# Mutating a minibinder against a PTS sugar transporter subunit IIA

How does a small protein cover a surface where greasy and polar groups lie side by side? On this PTS sugar transporter subunit IIA from Micrococcales, valines, leucines and a methionine mingle with histidines, an aspartate and an arginine. A binder must bury the nonpolar groups without stranding the polar ones.

Target sequence, possibly a single domain: MARSVLEVVAPFPGTIVPLADVPDPVYAGGVVGPGIAVQPDLTDGALVVTAPCDGLVHALLPHAVMVVAEAGRSVLVHLGVRLETLGHVAAHAAVGDRVRTGEPLLSWSVGEADGGPDRLASPVVALQGSVSAVLAVAEAGDRVVRGQPLLFWS

Starting minibinder, 83 residues: DLPPNAAALLSPDHPESTIEVLGYTFKAELKENGNVVVTSEEDGASVEVADREVKRYKANGKDYIADDFVLDDGLYILVLRLD

This is the structural model for those sequences.
Amino acid sequence: MARSVLEVVAPFPGTIVPLADVPDPVYAGGVVGPGIAVQPDLTDGALVVTAPCDGLVHALLPHAVMVVAEAGRSVLVHLGVRLETLGHVAAHAAVGDRVRTGEPLLSWSVGEADGGPDRLASPVVALQGSVSAVLAVAEAGDRVVRGQPLLFWS
Amino acid sequence: DLPPNAAALLSPDHPESTIEVLGYTFKAELKENGNVVVTSEEDGASVEVADREVKRYKANGKDYIADDFVLDDGLYILVLRLD
Repeated sequence: MARSVLEVVAPFPGTIVPLADVPDPVYAGGVVGPGIAVQPDLTDGALVVTAPCDGLVHALLPHAVMVVAEAGRSVLVHLGVRLETLGHVAAHAAVGDRVRTGEPLLSWSVGEADGGPDRLASPVVALQGSVSAVLAVAEAGDRVVRGQPLLFWS
Repeated sequence: DLPPNAAALLSPDHPESTIEVLGYTFKAELKENGNVVVTSEEDGASVEVADREVKRYKANGKDYIADDFVLDDGLYILVLRLD
């Protein structure tokens, strides 16, 4: 049975950082899957993280959320990389919830003690997706708004 | 095409999760030694996976690959997929 193309959208506004450029070798090495990072706009030190796709909330941790879309495609959003303190994170969803794109999952009030803005780049990853099946449609350095397409996963 | 996969996200403060692949349920448990144990609830078959270790194991009559990625911030990404 053919599956539809999954659109993965920006879970918050910000600036596109190539996944290879995030300061965490697990993400930068691509071993978890292909993806992109978004350095969030934090004009008042906080943001709401919304569902990047339709699916089931399979994991909801203070620093990461995973939504499992149709045909078992798992999309991971990780809040920053290598942060020493995460700040304050509040959940708006629970494991087992079915969500639609744009639905609030987490609120993140960023801790201000960490090692600069490049650690705020937050991976959006197609877990174990093949490179040939995942197309990144946002370019490095682009500004994106919430809900703007980042990846298409065939 | 790639077969269905599933992942569990774990941390020391959230050391247990369940995952489903093809209707089978697995428990993923973070151990004190830093490894993740994956156990099939249906037949009890288990495997223990270290950071960046790729483990094959059989459960429920099917062959799986289990892999674990440990991040510096304490997130564990345990992936289970059909072989």

All structures and binding effects here are model predictions, and experiments might show something different. Each mutant is compared with the template, the best design so far. Mutations always refer to the binder.

## I19P and V79A

I19, in the binder's second strand, packs against target H58, while V79, in the eighth, rests on target Q128. The mutant ranks far lower and has no reliable docking. Proline removes a backbone NH and alanine shrinks a contact, so either could be responsible.

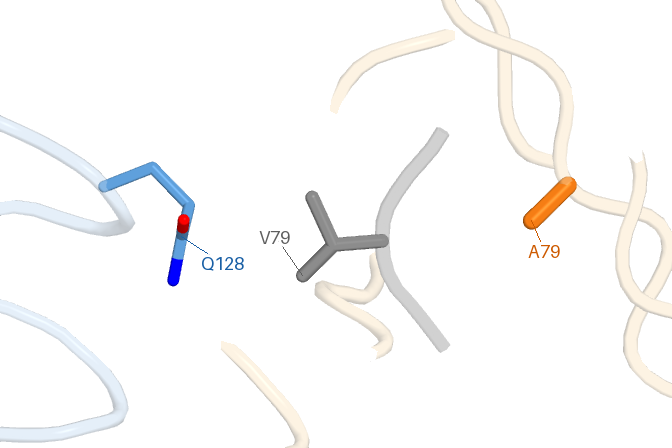
V79A near target Q128, superimposed on the template, with the old side chain gray, the new one orange and target residues blue, as in all close-ups. Dashes in these pictures mark polar contacts in a single prediction; the description keeps to bonds found in a majority of the models.

## A7S and R81E

A7, in the first strand, packs on target M66 and hydrogen-bonds through its backbone to target H58. Binder R81 only grazes target Q128. Together the mutations are computed to be strongly unfavorable, leaving the binding mode uncertain. A hydroxyl may suit the methionine poorly, though the charge reversal could also matter.

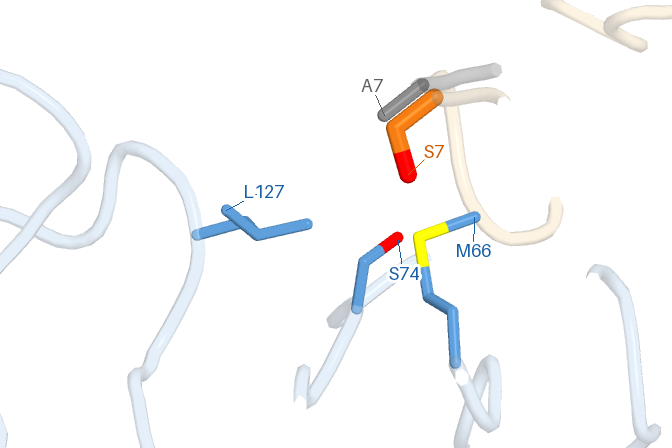
A7S superimposed on the template, near target M66, S74 and L127.

## D72P

D72, in the seventh strand, forms a salt bridge with target R82. With proline here, the design ranks higher and becomes the template.

P72 packs against target D24, Y27, H78 and V81. Next door, binder D73 gains a hydrogen bond to the backbone of target R82, while a few contacts elsewhere, including binder T18's bond to target H58, disappear. A compact, rigid ring probably offers more here than a salt bridge, and it removes a negative charge near target D24.

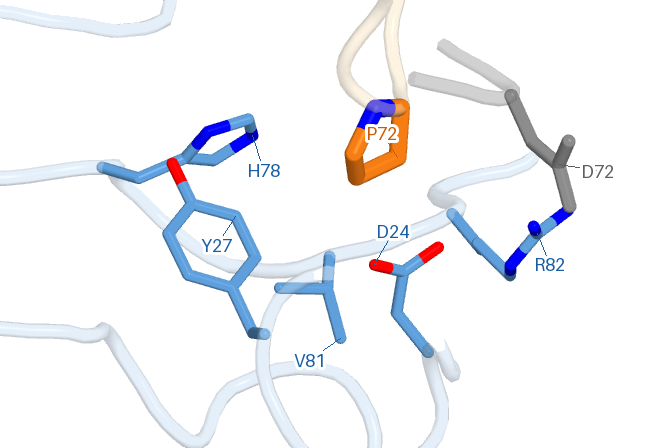
D72P among target D24, Y27, H78, V81 and R82.

## L10E and S11F

L10 in the first strand and S11 in the following loop both brush target L61. This pair ranks far below the template, without a dependable pose. Such light contacts explain little, though added charge or bulk might disturb this stretch of the binder.

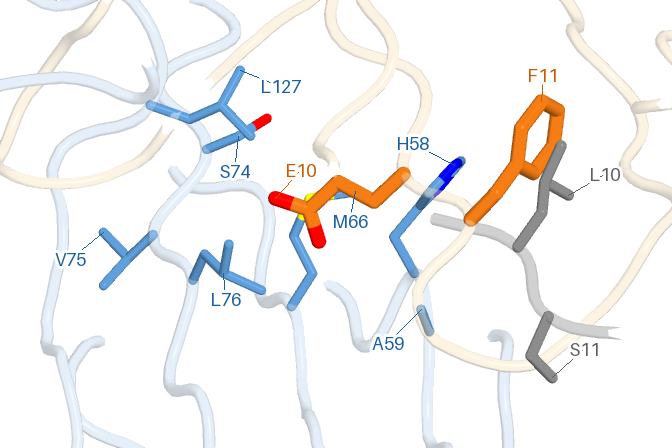
L10E and S11F superimposed on the template, near target H58, A59, M66 and L76.

## L9N and S17T

L9 lies on a nonpolar patch of target A59, L61, A64, M66 and L76. S17, in the second strand, hydrogen-bonds to target H58. The computed effect is very unfavorable.

The binder docks differently, with N9 hydrogen-bonding to target D24, Y27 and H78, and T17 to target R82. Losing the leucine is the likelier cause, since an amide is a poor match for its patch. New hydrogen bonds need not mean a better design.

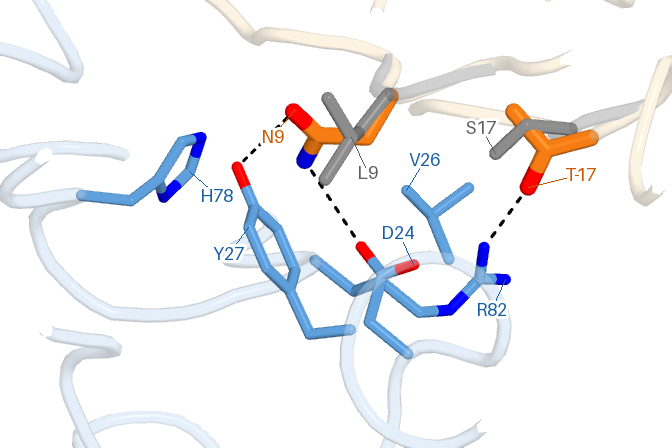
L9N and S17T, with the template superimposed, near target D24, Y27, H78 and R82.

## L10P and D73N

L10 has only its faint contact with target L61. The loop residue D73 packs on target H63 and V81 and hydrogen-bonds to target H78 and the backbone of R82 and L83. The mutant ranks much lower, and no convincing complex emerges. Asparagine swaps an acceptor oxygen for a donor group, which could break that network, while proline could distort the first strand.

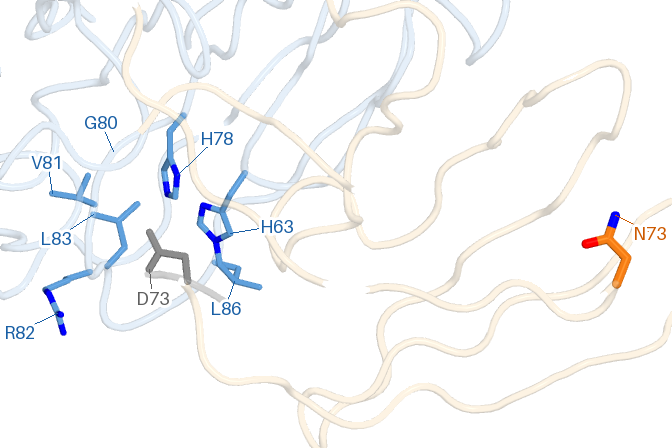
D73N superimposed on the template, near target H63, H78, R82 and L83.

## L75Q

L75, in the eighth strand, packs on target H63 and H78. Glutamine is computed to be highly unfavorable, and the docking becomes uncertain. This single mutation suggests that the histidines, although polar, favor a nonpolar partner against their rings.

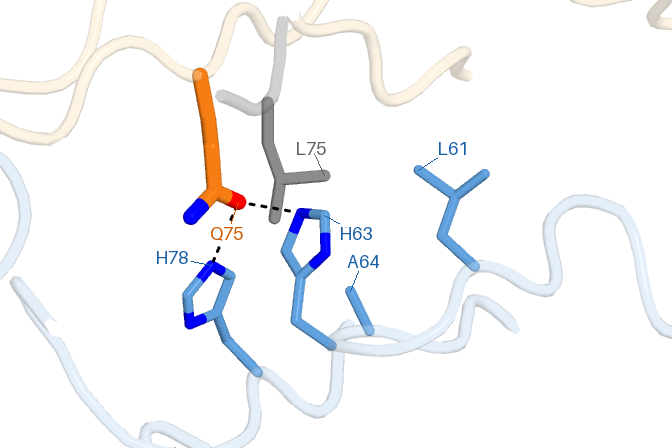
L75Q beside target L61, H63, A64 and H78.

## L71Y and D73N

L71, in the seventh strand, leans on target Y27, and D73 holds its hydrogen bonds around target H78 and R82. The combination ranks far lower.

In a changed pose, Y71 still meets target Y27 and hydrogen-bonds to target D24, but N73 keeps only its packing on target H63. The lost network is a plausible cause, although the larger tyrosine may also displace the binder.

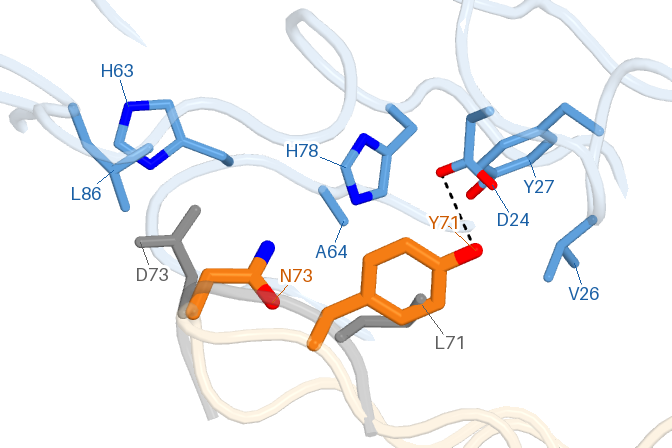
L71Y and D73N, with the template superimposed, near target D24, Y27, H63 and H78.

## L2K and S17P

L2, near the binder's N-terminus, skims target R3, and S17 bonds to target H58. These mutations prove strongly unfavorable in the calculation, which finds no trustworthy pose. Proline removes the serine hydroxyl and may kink the strand, while lysine brings a like charge toward the arginine.

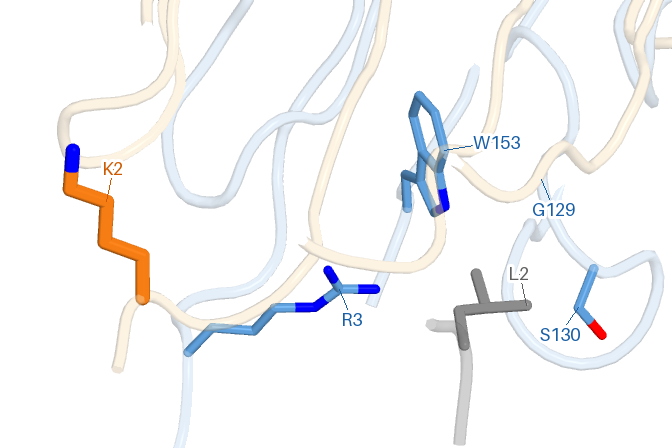
L2K superimposed on the template, near target R3, S130 and W153.

## N5E and A7V

In the first strand, N5 hardly reaches target G72. A7 packs on target M66 and L127 and keeps its backbone bond to target H58. The mutant ranks higher, and both mutations are carried forward.

V7 packs on target M66 and S74, without the backbone bond, and E5 just grazes target Q128. Binder F69 and L71 gain packing on target V32, and L71 on V26 too, while F69 leaves target Q128. Valine suits strands and offers methionine more nonpolar surface, so it may be the main contributor, but neither mutation is tested alone.

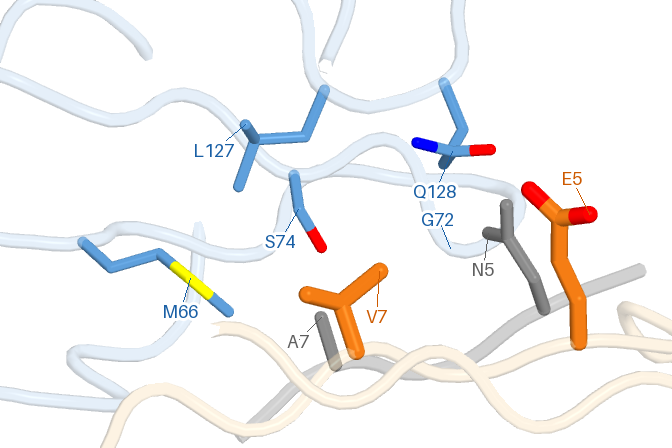
N5E and A7V near target M66, G72, S74, L127 and Q128.

## F69Y and L71K

In the seventh strand, F69 covers target V31 and V32, and L71 covers target V26, Y27 and V32. The new pair ranks far lower.

Y69 keeps both valines and adds target V26. K71 forms a salt bridge with target D24 but lets go of V32, and binder S17 loses its bond to target H58. Placing polar groups by this greasy patch may cost more than the salt bridge returns.

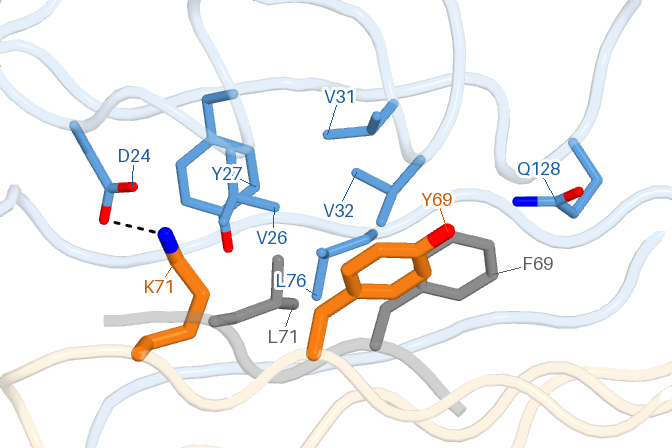
F69Y and L71K near target D24, V26, Y27, V31 and V32.

## F69I and L75F

F69 sits on target V31 and V32, and L75 on target H63, A64 and H78. The result is computed to be very unfavorable, with no well-defined complex. Both replacements are hydrophobic, so shape is the likely issue: isoleucine may cover too little, or phenylalanine may crowd the histidines.

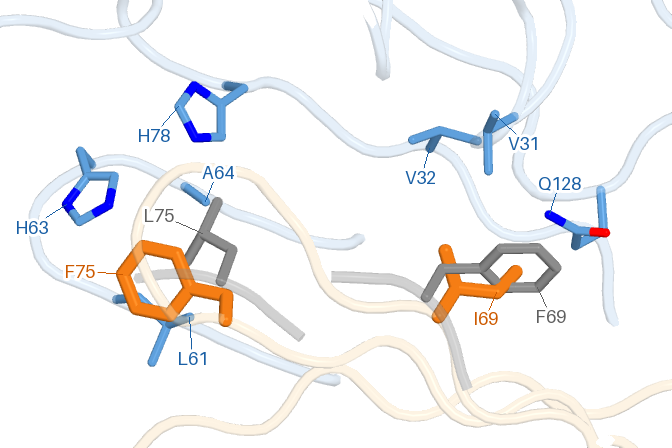
F69I and L75F near target V31, V32, H63, A64 and H78.

## E5Y and L75K

E5 lies at the rim by target Q128, while L75 nestles against the target's H63 and H78. The mutant falls far down the ranking and cannot be docked reliably. Burying lysine's charge there is probably costly, in line with L75Q, though tyrosine's share is unknown.

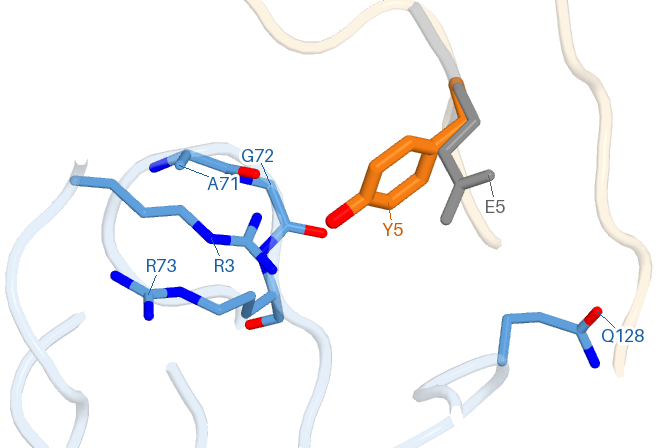
E5Y superimposed on the template, near target R3, G72 and Q128.

## L75N

Here only L75 changes, at its contact with target H63, A64 and H78. Asparagine ranks much lower and yields no credible pose. It resembles leucine in outline, so the loss of nonpolar character is the probable reason.

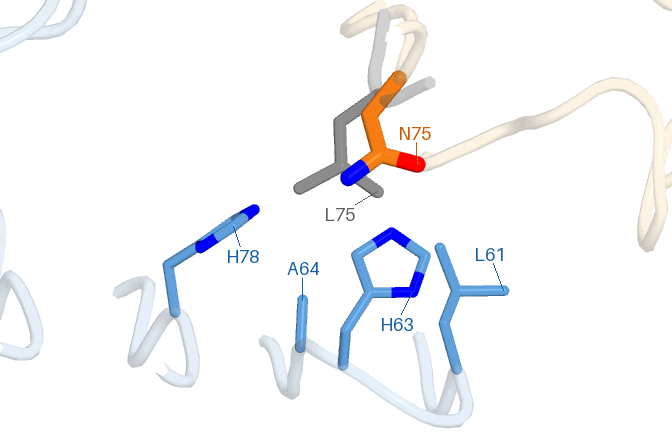
L75N beside target L61, H63, A64 and H78.

## R52W and L75I

R52, in the sixth strand, packs on target V31, and L75 on target H63, A64 and H78. The calculation finds the pair highly unfavorable, with the binder's placement unresolved. Isoleucine branches nearer the backbone than leucine and may fit poorly, but the bulky tryptophan could equally be at fault.

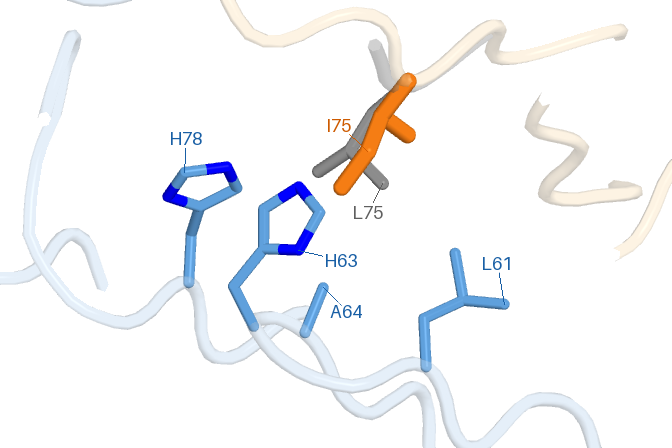
L75I beside target L61, H63, A64 and H78.

## D67E and P72F

D67, in the seventh strand, has no lasting target contact. P72 fits against target D24, Y27, H78, V81 and R82. This mutant ranks lower.

E67 remains off the interface. F72 makes a backbone hydrogen bond to target D24 and packs on D24, P25 and R82, but gives up target Y27, H78 and V81. The larger ring seems unable to settle where proline does.

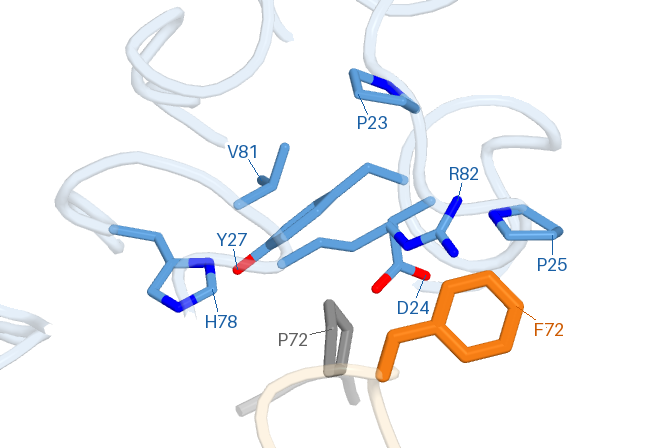
P72F near target D24, P25, Y27, H78, V81 and R82.

## D1N and L9S

The terminal D1 scarcely meets target M1, whereas L9 packs on target A59, L61, M66 and L76. The computed outcome is strongly unfavorable, and no clear docking is found. As with asparagine at position 9, a polar residue probably leaves the patch poorly covered.

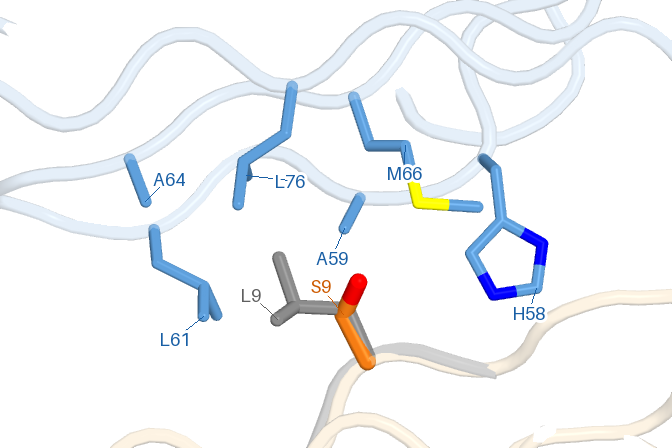
L9S superimposed on the template, near target A59, L61, M66 and L76.

## S11T

The loop residue S11 makes glancing contact with target L61. Adding a methyl group ranks the design far lower.

T11 touches that leucine just as lightly. Elsewhere, binder L9, S17 and R52 lose contact with target L76, H58 and V31, respectively. The loop may shift, but the contacts do not explain so large a drop.

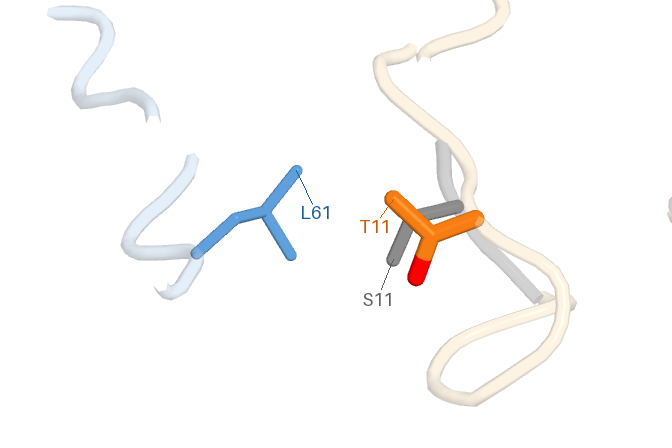
S11T beside target L61.

## P3V and A28V

P3, in the N-terminal loop, packs on target A71 and G72. A28, in the third strand, makes no persistent contact with the target. The two valines are computed to be favorable, and this mutant becomes the template.

V3 retains only target A71, and V28 stays clear of the interface. The contacts do not account for the gain, although valine's preference for strands might steady the binder's fold.

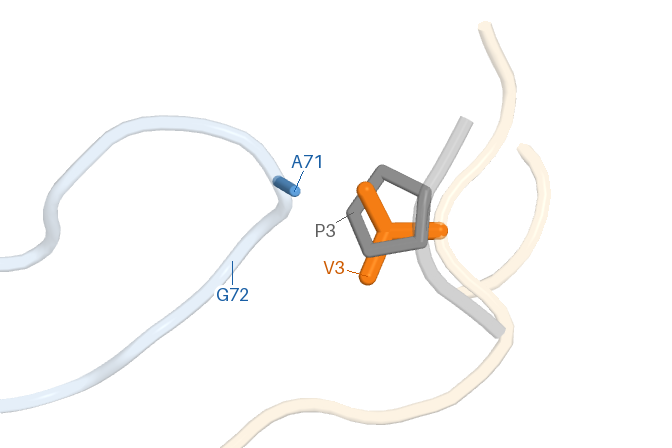
P3V beside target A71 and G72.

## What the target wants

The best design carries P3V, N5E, A7V, A28V and D72P. It ranks far higher than the start, and its interface is predicted with confidence.

Its sequence: DLVPEAVALLSPDHPESTIEVLGYTFKVELKENGNVVVTSEEDGASVEVADREVKRYKANGKDYIADDFVLPDGLYILVLRLD

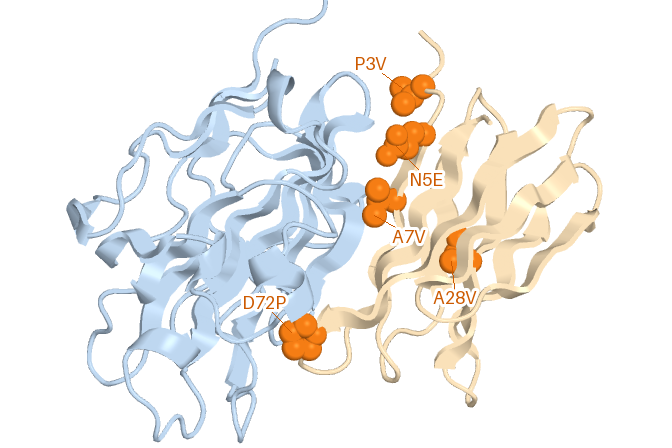
The whole complex, with the target pale blue, the binder pale orange and side chains that differ from the start as orange spheres.

The predictions favor nonpolar binder side chains across most of this site. V7 and L9 cover the patch around target M66, F69 and L71 span target V26, Y27, V31 and V32, and L75 lies against target H63, A64 and H78. Binder I77 and V79 extend the interface to target L127 and Q128. At position 72, compact proline is preferred to a salt-bridging aspartate and, apparently, to phenylalanine.

The favored polar contacts are specific: binder D73 hydrogen-bonds to target H78 and the R82 backbone, and binder S17 to target H58. Both look worth keeping, though neither is mutated alone.

The clearest changes to avoid are amides at binder position 75 and threonine at 11. Paired mutations also argue, less firmly, against polar residues at 9, 69 and 71 and prolines at 10, 17 and 19. Overall, the predictions favor close nonpolar packing over a new salt bridge or hydrogen bond gained at its expense.